# Learning an Interface Edit by Edit: A Minibinder for a Bacterial CBS Domain Protein

The target is a CBS domain-containing protein from bacteria, or possibly one domain of it. CBS domains usually occur in pairs, and many bind adenosine-containing ligands.

Target sequence: MAIARDLLKSKRQDFIVSVPPYATVLEAIKVMADNNVGALLVMQDGKIAGIISERDIVRKVDLLGKISATALVREIMTEKVLYVNASQPIQECMALMTEKRIRHLPVLDGEQLLGVISIGDVLRDAIDEREFIISQLEHYIRAGG

The site is mostly helical. One part runs from Gln91 to Thr98, and the other from Ile119 to Glu138, with a loop at Arg101 to Arg103 beside them. It offers greasy side chains (Met94, Ile119, Leu123, Ile127, Ile134) bordered by charged ones, including Arg55, Arg101, Arg103, Arg124, Arg130 and Glu131.

The starting binder is a 70-residue minibinder.

Starting binder sequence: QPPDIEDIMRFFQLLSDDPYFPVSEEGQKLLSMAKAFVDAYDNGDEAAFTEEDFDQFERDVRRFLRRVRQ

Co-folded model of the target and the binder:
């Protein structure tokens, strides 16, 4: 029913939050905090170079012996970025996230980057749909069928 | 390893394929627990749920799904 474009429209951000690959991890953390996001697109020359997430930072900075203030985003970012079309059904986005164990999907309309949906966005939408179904069933039962 | 949001999503997908899930009291309880977890995840309130809370949720989901296989 719902598609990736619909989910982006329900978010309150009108702009894409990103950092360049030569930014420090600390700078990326600050941008994440300032924008209340768990991941950023890594952009260079108008193209997606990768995604950096709080998960990447937690898992990779210490394991690679790095320090957030000096380590660069390109050193820990995820380079294999899967995308979805703006018309992709949310259920297919959910399946992709589960299968590939990814938490963030860029959404494109043709070549235009529209934004990023998160696993939390997708799961909340799916839960809300189920709650709506339950409420309609309860209404039907109370109305006598 | 502590459970994470991907595990909640996988369990939700399994539950969602079960036609008894949306119409049962146990299914509605599981849905409410999943929603509480997503709310905590979105707000960055990881302390709201312990590893034991996730383990109990997993056991409850598995018990629910086993009823279908009887």
């Amino acid at each position: 029913m719902a598609i990736a474009r619909d989910l982006l429209k329900s978010k309150r951000q009108d702009f894409i939050v990103s950092v360049p690959p030569y930014a420090t991890v600390l700078e990326a953390i600050k941008v994440m905090a300032d924008n209340n996001v768990g991941a950023l697109l890594v952009m260079q020359d108008g193209k997606i170079a990768g995604i950096i997430s709080e998960r990447d930072i937690v898992r990779k900075v210490d394991l690679l012996g790095k320090i957030s203030a000096t380590a660069l985003v390109r050193e820990i970012m995820t380079e294999k970025v899967l995308y979805v079309n703006a018309s992709q059904p949310i259920q297919e986005c959910m399946a992709l996230m589960t299968e590939k164990r990814i938490r963030h999907l860029p959404v494109l309309d043709g070549e235009q980057l529209l934004g990023v949906i998160s696993i939390g966005d997708v799961l909340r939408d799916a839960i809300d749909e189920r709650e709506f179904i339950i409420s309609q069933l309860e209404h039907y039962i109370r109305a006598g069928g | 390893q502590p459970p994470d949001i991907e595990d909640i999503m996988r369990f939700f997908q399994l539950l969602s394929d079960d036609p008894y899930f949306p119409v049962s009291e146990e299914g509605q309880k599981l849905l409410s627990m999943a929603k509480a977890f997503v709310d905590a995840y979105d707000n960055g309130d990881e302390a709201a749920f312990t590893e034991e809370d996730f383990d109990q949720f997993e056991r409850d989901v598995r018990r629910f799904l086993r009823r279908v296989r009887q």

Its helix 1 places Ile5, Ile8, Met9 and Phe12 against the greasy surface, while Asp4 and Glu6 face target arginines. Helix 2 adds Leu31, Lys35, Val38 and Asp42. Structures and outcomes here are all computed; nothing has been measured. Each trial edits the parent, meaning the best-ranked design so far.

## Trial 1: I5V

What happens when Ile5, in helix 1 of the binder, is shortened to valine? In the parent, Ile5 packs against the target's Arg103, Ile119 and Leu123.

Result: The edit ranks worse, and the parent stays. The model gives no reliable pose for Val5, so its contacts can't be read. A likely reason is that valine, one carbon smaller, fills the greasy contact less well.

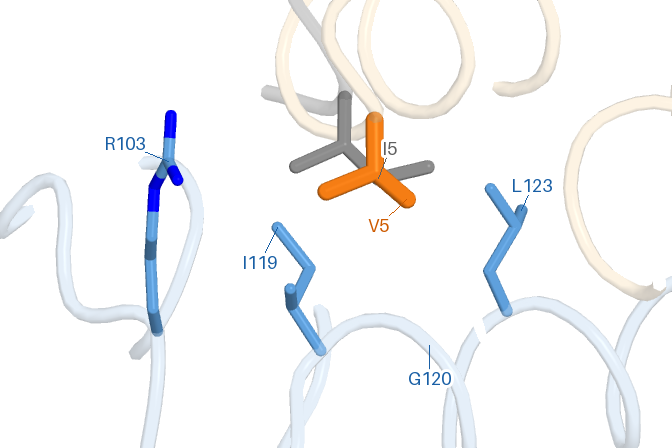
Close-up of I5V near target residues Arg103, Ile119, Gly120 and Leu123, with the old side chain gray, the new one orange and the target blue. In every panel, a dashed line is a polar contact in that particular model; the discussion ignores those that don't recur across predictions.

## Trial 2: D4F, F12A, L31F

Can three binder positions change together? Asp4, in the loop before helix 1, forms a salt bridge with the target's Arg103. Phe12, in helix 1, packs on Leu123, Ala126, Ile127 and Arg130. Leu31, in helix 2, packs on Ile127, Arg130 and Glu131.

Result: Predicted affinity decreases by a large margin, so the parent is unchanged. No trustworthy pose shows the new contacts. The set removes an acid facing an arginine and shrinks a large aromatic, either of which could hurt, but this trial can't divide the blame among the three edits.

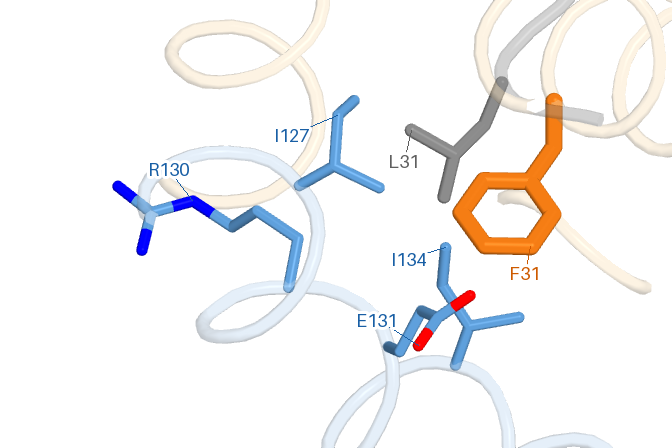
Close-up of L31F, with target residues Ile127, Arg130, Glu131 and Ile134.

## Trial 3: M9G

Does the binder need a side chain at position 9? Met9, in helix 1, packs on the target's Met94, Ile119, Val122 and Leu123.

Result: The glycine version comes out ahead in the prediction and becomes the new parent. Gly9 makes only slight contact with Thr98 and Leu123. Binder residues Ile8 and Phe12 also lose contacts, with Leu123 and Arg130 respectively, while Asp7 gains a salt bridge with Arg101. That charge pair may help, but the contacts as a whole don't explain the gain.

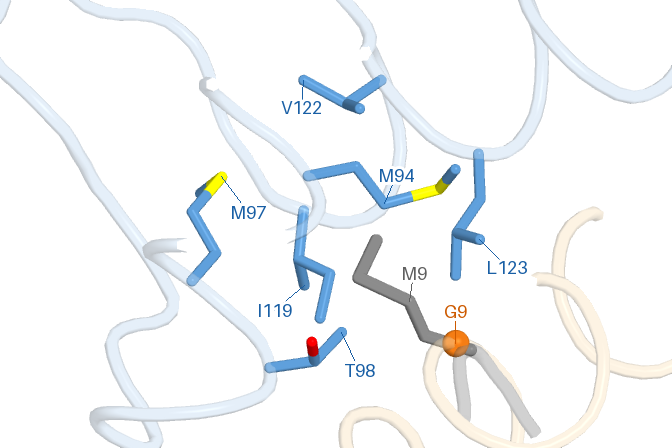
Close-up of M9G, with target residues Met94, Met97, Thr98, Ile119, Val122 and Leu123.

## Trial 4: E6R

What if the charge at binder position 6 is reversed? Glu6, in helix 1, forms salt bridges with the target's Arg55 and Arg103 and packs on Arg101, Arg103 and Ile119.

Result: The arginine version ranks far worse, and the parent stays. The pose is too uncertain to describe Arg6's contacts. The probable cause is charge: a positive side chain would replace a negative one among several target arginines.

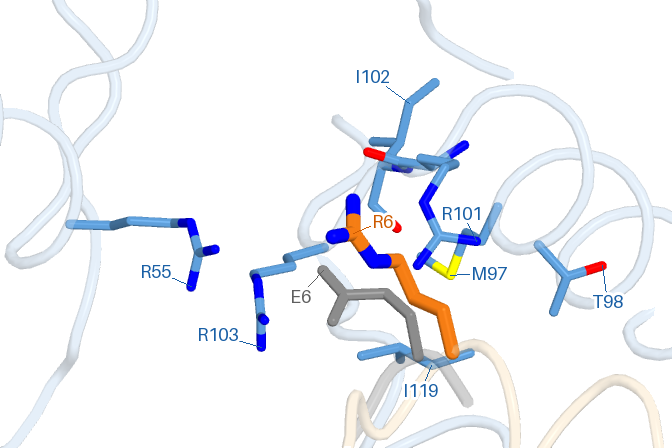
Close-up of E6R, with target residues Arg55, Met97, Thr98, Arg101, Ile102, Arg103 and Ile119.

## Trial 5: L31V

Can Leu31, in the binder's helix 2, be trimmed to valine? The leucine packs on the target's Ile127, Arg130 and Glu131.

Result: Predicted affinity decreases, and the edit is dropped. Val31 keeps only the contact with Glu131. The binder's Ala34 picks up Ile127, and its Arg10 now sits near the like-charged Arg101. The smaller side chain probably covers too little of the target.

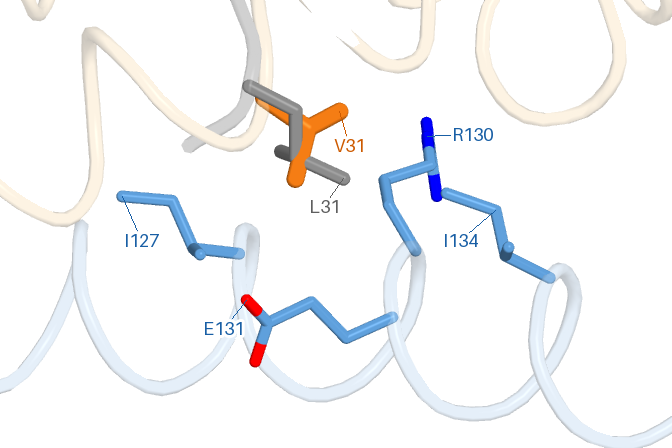
Close-up of L31V, with target residues Ile127, Arg130, Glu131 and Ile134.

## Trial 6: L31Q

Would a polar side chain serve at the same binder position? The parent still has Leu31, packed on the target's Ile127, Arg130 and Glu131.

Result: Glutamine falls far behind in the prediction, and leucine is kept. Its contacts can't be read with confidence. Glutamine is similar in length to leucine but polar, so it is likely a poor partner for Ile127.

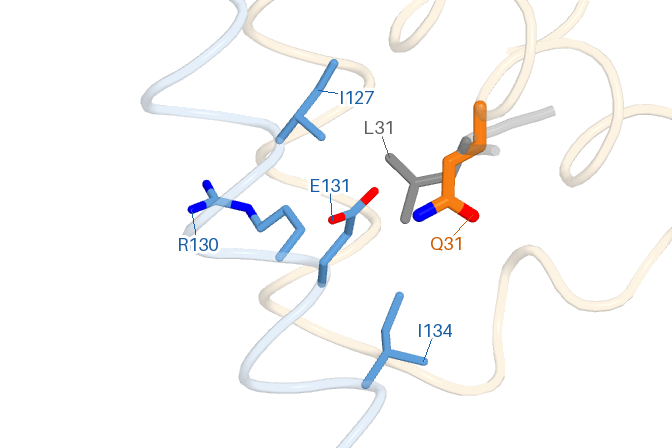
Close-up of L31Q, with target residues Ile127, Arg130, Glu131 and Ile134.

## Trial 7: L31Y

Could a large aromatic do better at position 31? Again the edit replaces Leu31, with its contacts to the target's Ile127, Arg130 and Glu131.

Result: Tyrosine ranks far worse, and the parent stands. Tyr31 touches Ile127, Arg130 and Ile134 but no longer Glu131. Elsewhere in the binder, Arg10 gains a salt bridge with Glu99 and Pro22 gains contact with Leu137, while Val38 loses Arg124. These contacts alone don't account for so large a drop; tyrosine's bulk may fit poorly.

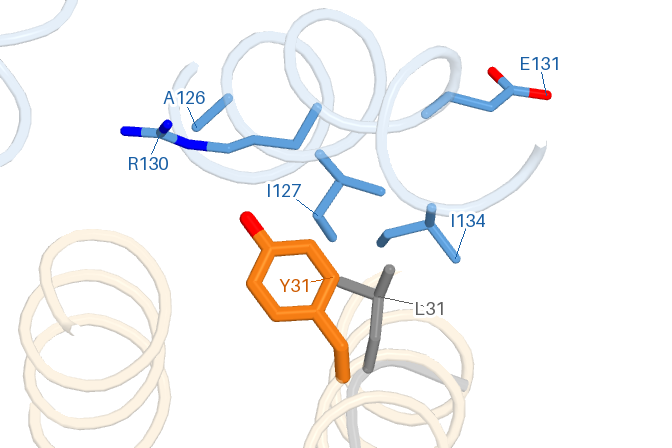
Close-up of L31Y, with target residues Ala126, Ile127, Arg130, Glu131 and Ile134.

## Trial 8: F12Y

Does one added hydroxyl matter at binder position 12? Phe12, in helix 1, packs on the target's Leu123, Ala126 and Ile127 in the current parent.

Result: Predicted affinity decreases sharply, and phenylalanine remains. The model offers no dependable view of Tyr12. The ring is retained, so the likely problem is the polar hydroxyl in greasy surroundings.

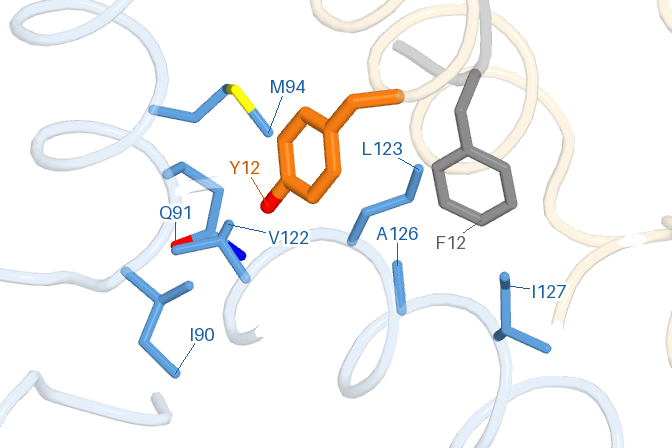
Close-up of F12Y, with target residues Ile90, Gln91, Met94, Val122, Leu123, Ala126 and Ile127.

## Trial 9: F12N

What if position 12 loses its aromatic ring and becomes polar? The edit again replaces Phe12, which packs on the target's Leu123, Ala126 and Ile127.

Result: Asparagine comes out far behind, and the parent is untouched. Its pose is not predicted confidently. A small polar side chain likely gives up most of the greasy contact that phenylalanine supplies.

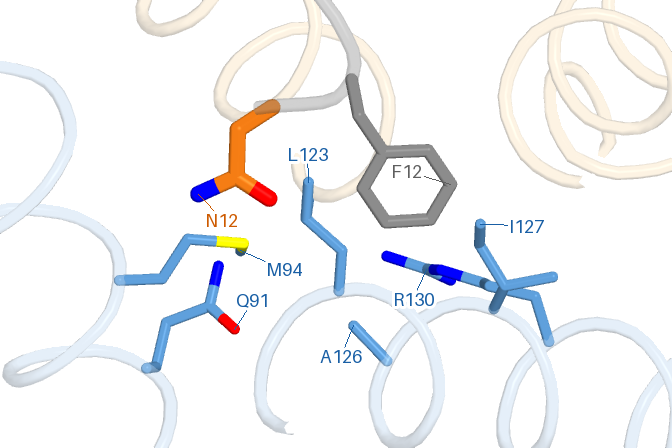
Close-up of F12N, the variant laid onto the earlier design's pose, with target residues Gln91, Met94, Leu123, Ala126, Ile127 and Arg130.

## Trial 10: P22R

Can the binder's loop reach further with a long, charged side chain? Pro22, between the two helices, makes only marginal contact with the target's Arg130 and Ile134.

Result: Arginine ranks far worse, and proline stays. Arg22's contacts are not reliably modelled. Placing a positive charge near the target's Arg130 is a plausible reason.

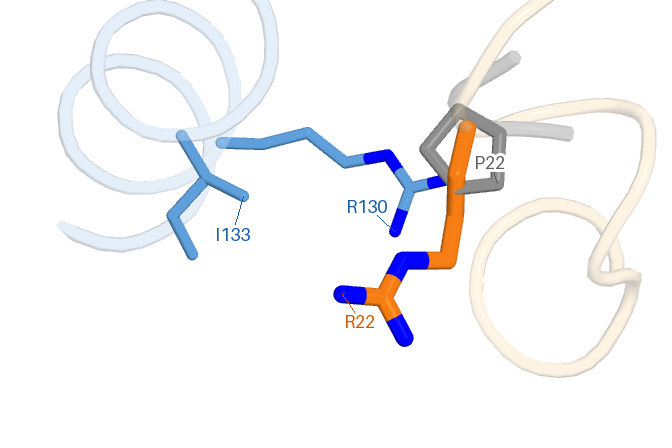
Close-up of P22R, with target residues Arg130 and Ile133.

## Trial 11: L31I

Is isoleucine, with the same number of atoms, a fair swap for Leu31? The leucine in helix 2 packs on the target's Ile127, Arg130 and Glu131.

Result: The isomer ranks worse, so leucine is retained. Ile31 keeps Arg130 but loses Ile127 and Glu131. Since size and greasiness barely change, the shape of the side chain probably matters.

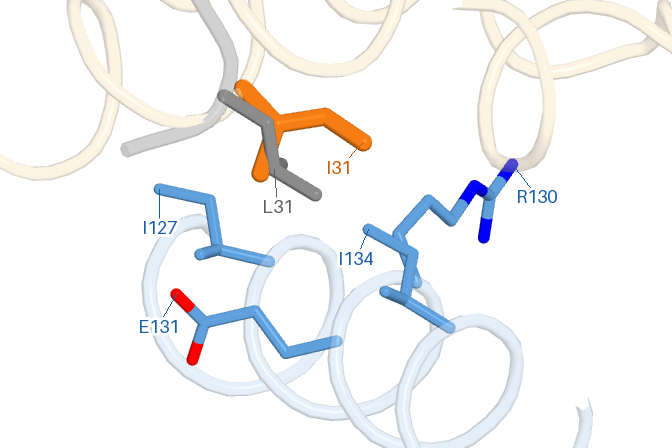
Close-up of L31I, with target residues Ile127, Arg130, Glu131 and Ile134.

## Trial 12: P22L

What does a greasy side chain do at binder position 22? In the parent, the loop residue Pro22 only grazes the target's Arg130 and Ile134.

Result: Predicted affinity increases, and P22L is carried into the new parent. Leu22 packs on Arg130, Ile133 and Ile134, and the binder's Phe12 regains contact with Arg130. The larger greasy contact with the two isoleucines likely helps.

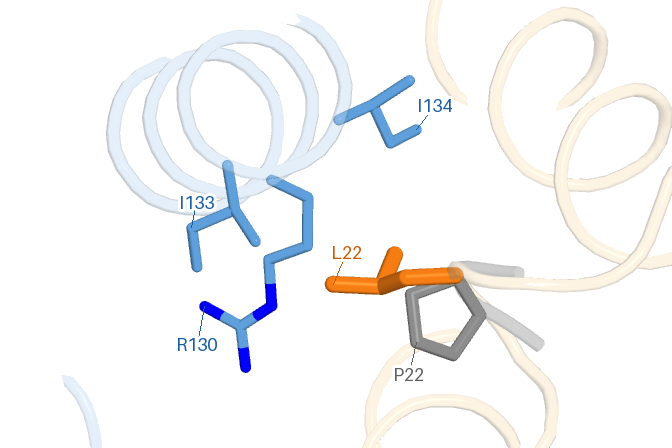
Close-up of P22L, with target residues Arg130, Ile133 and Ile134.

## Trial 13: E6W

Can a broad aromatic replace the acid at binder position 6? Glu6 now forms salt bridges with the target's Arg55, Arg101 and Arg103, and packs on Arg101, Arg103 and Ile119.

Result: Tryptophan comes out behind, and glutamate is kept. Trp6 packs on Thr98, Arg101, Ile102 and Arg103, but its own salt bridges are gone. Asp4 and Asp7 of the binder also lose theirs with Arg101, and Ile5 loses Arg103. Ile8 gains Leu123, and Tyr41 gains a hydrogen bond to Arg103. The lost charge pairing probably outweighs the added packing.

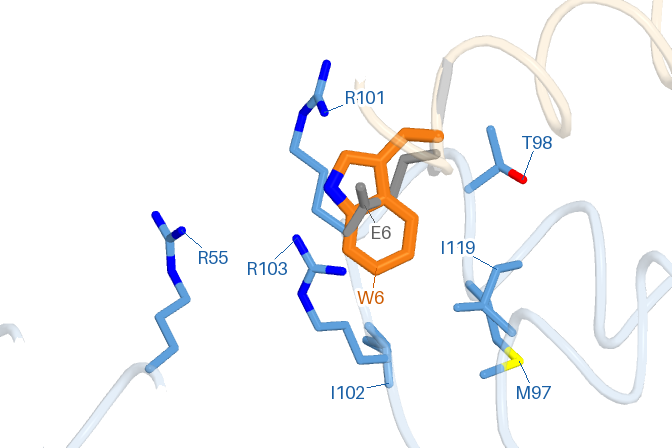
Close-up of E6W, with target residues Arg55, Met97, Thr98, Arg101, Ile102, Arg103 and Ile119.

## Trial 14: F21Y

Would a hydroxyl help next door, at binder position 21? Phe21, in the loop, has only a faint contact with the target's Arg130.

Result: The edit ranks worse, despite a new hydrogen bond between Tyr21 and Arg130, and the parent holds. In the binder, Phe12 loses Ala126 and Gln13 loses Met94, while Ile8 gains Leu123. The weakened packing in helix 1 may cost more than the hydrogen bond returns.

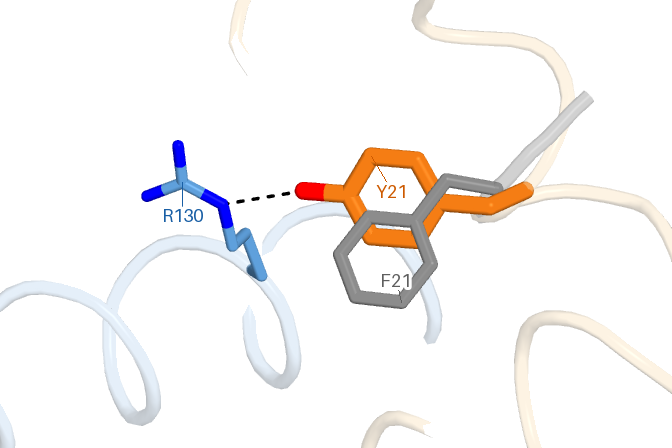
Close-up of F21Y, with target residue Arg130.

## Trial 15: Q13M, K35R, D42M

How do three edits across both binder helices perform together? Gln13, in helix 1, packs on the target's Met94 and Ala95 and hydrogen-bonds to Thr98. In helix 2, Lys35 packs on Ile127 and Glu131 and forms a salt bridge with Glu131, while Asp42 forms one with Arg124.

Result: The combination ranks better and becomes the parent. Met13 keeps its packing without the hydrogen bond. Arg35 packs on Ile127 and pairs with both Asp128 and Glu131. Met42 trades its salt bridge for packing on Gly120 and Arg124. Extra charge pairing and greasy contact may both contribute, but the edits' separate effects are unknown.

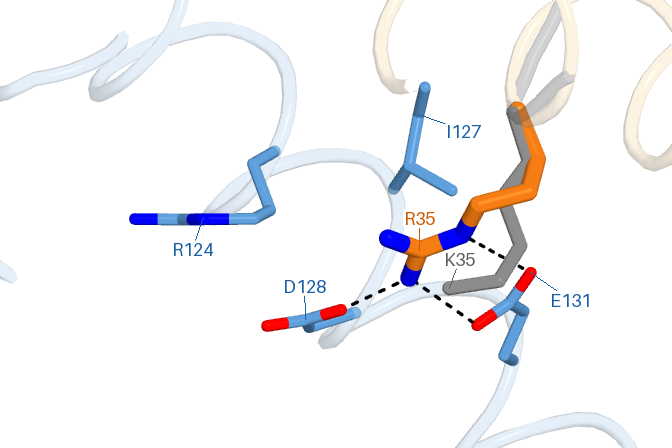
Close-up of K35R, with target residues Arg124, Ile127, Asp128 and Glu131.

## Trial 16: Q28K

Does a positive charge help at binder position 28? Gln28, in helix 2, packs on the target's Ile134.

Result: Predicted affinity is about the same, so the parent stays. Lys28 keeps Ile134 and adds a salt bridge with Glu138. That pairing may be too exposed to water to add much.

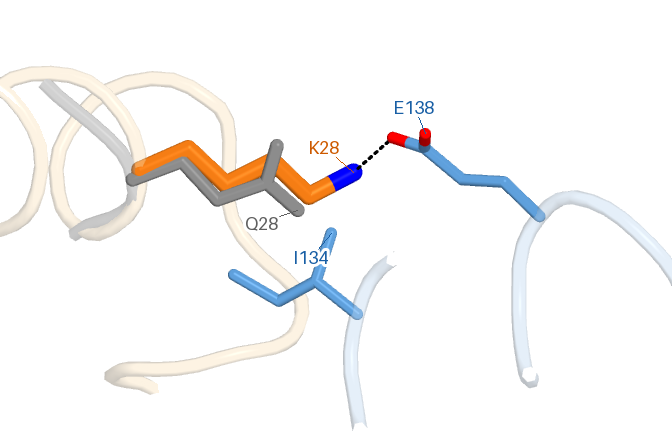
Close-up of Q28K, with target residues Ile134 and Glu138.

## Trial 17: N43A

Does a binder residue away from the contacts matter? Asn43, in helix 2, has no steady contact with the target.

Result: The two designs rank about level, and asparagine is kept. Ala43 also makes no steady contact, which fits the flat outcome. The binder's Arg10 does move near the like-charged Arg101, with no clear effect on rank.

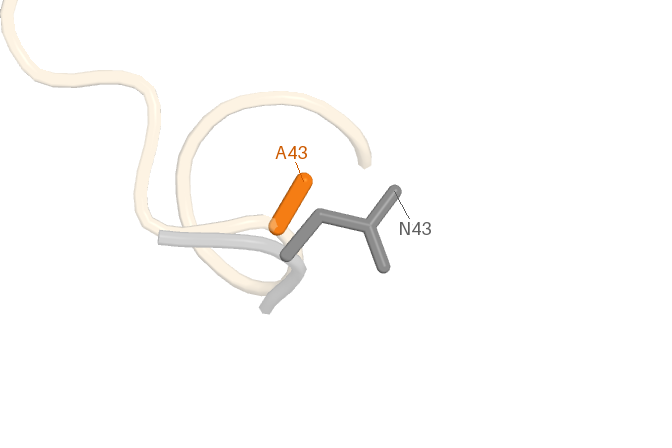
Close-up of N43A, where no target residue is close enough to be drawn.

## The best design

The overall best is the parent set in Trial 15, carrying M9G, P22L, Q13M, K35R and D42M. It ranks far better than the start in the prediction, and its interface is modelled with confidence.

Final binder sequence: QPPDIEDIGRFFMLLSDDPYFLVSEEGQKLLSMARAFVDAYMNGDEAAFTEEDFDQFERDVRRFLRRVRQ

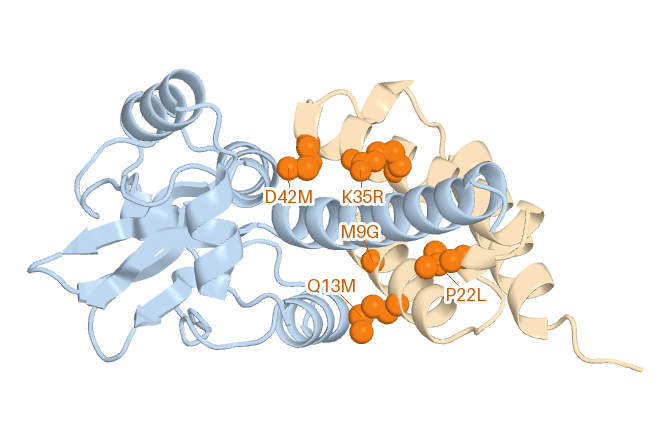
The whole final complex, with the target pale blue, the binder pale orange, and the side chains that differ from the start shown as orange spheres.

## What this target wants from a binder

The predictions favor a greasy core flanked by well-placed charges. At binder position 12, phenylalanine suits the surface around the target's Ala126 and Ile127; tyrosine and asparagine both rank far worse. Position 31 wants leucine specifically, since valine, isoleucine, glutamine and tyrosine all fall behind. Position 5 favors isoleucine over valine, and position 22 rewards leucine but not arginine.

Near the target's Arg55, Arg101 and Arg103, the predictions favor an acid. Glutamate at position 6 outranks both arginine and tryptophan. Asp4 and Asp7 also pair with arginines in the final model, though neither was tested alone. Arginine at position 35 faces the target's acidic Asp128 and Glu131, a sensible match, but its benefit was never separated from those of Met13 and Met42.

What to avoid is positive charge beside the target's arginines, polar groups in the greasy core, and the assumption that more contacts mean a better rank. Gly9 improves the prediction while touching less, and Tyr21 gains a hydrogen bond yet ranks worse. Positions 28 and 43 appear tolerant of the single edits tried there.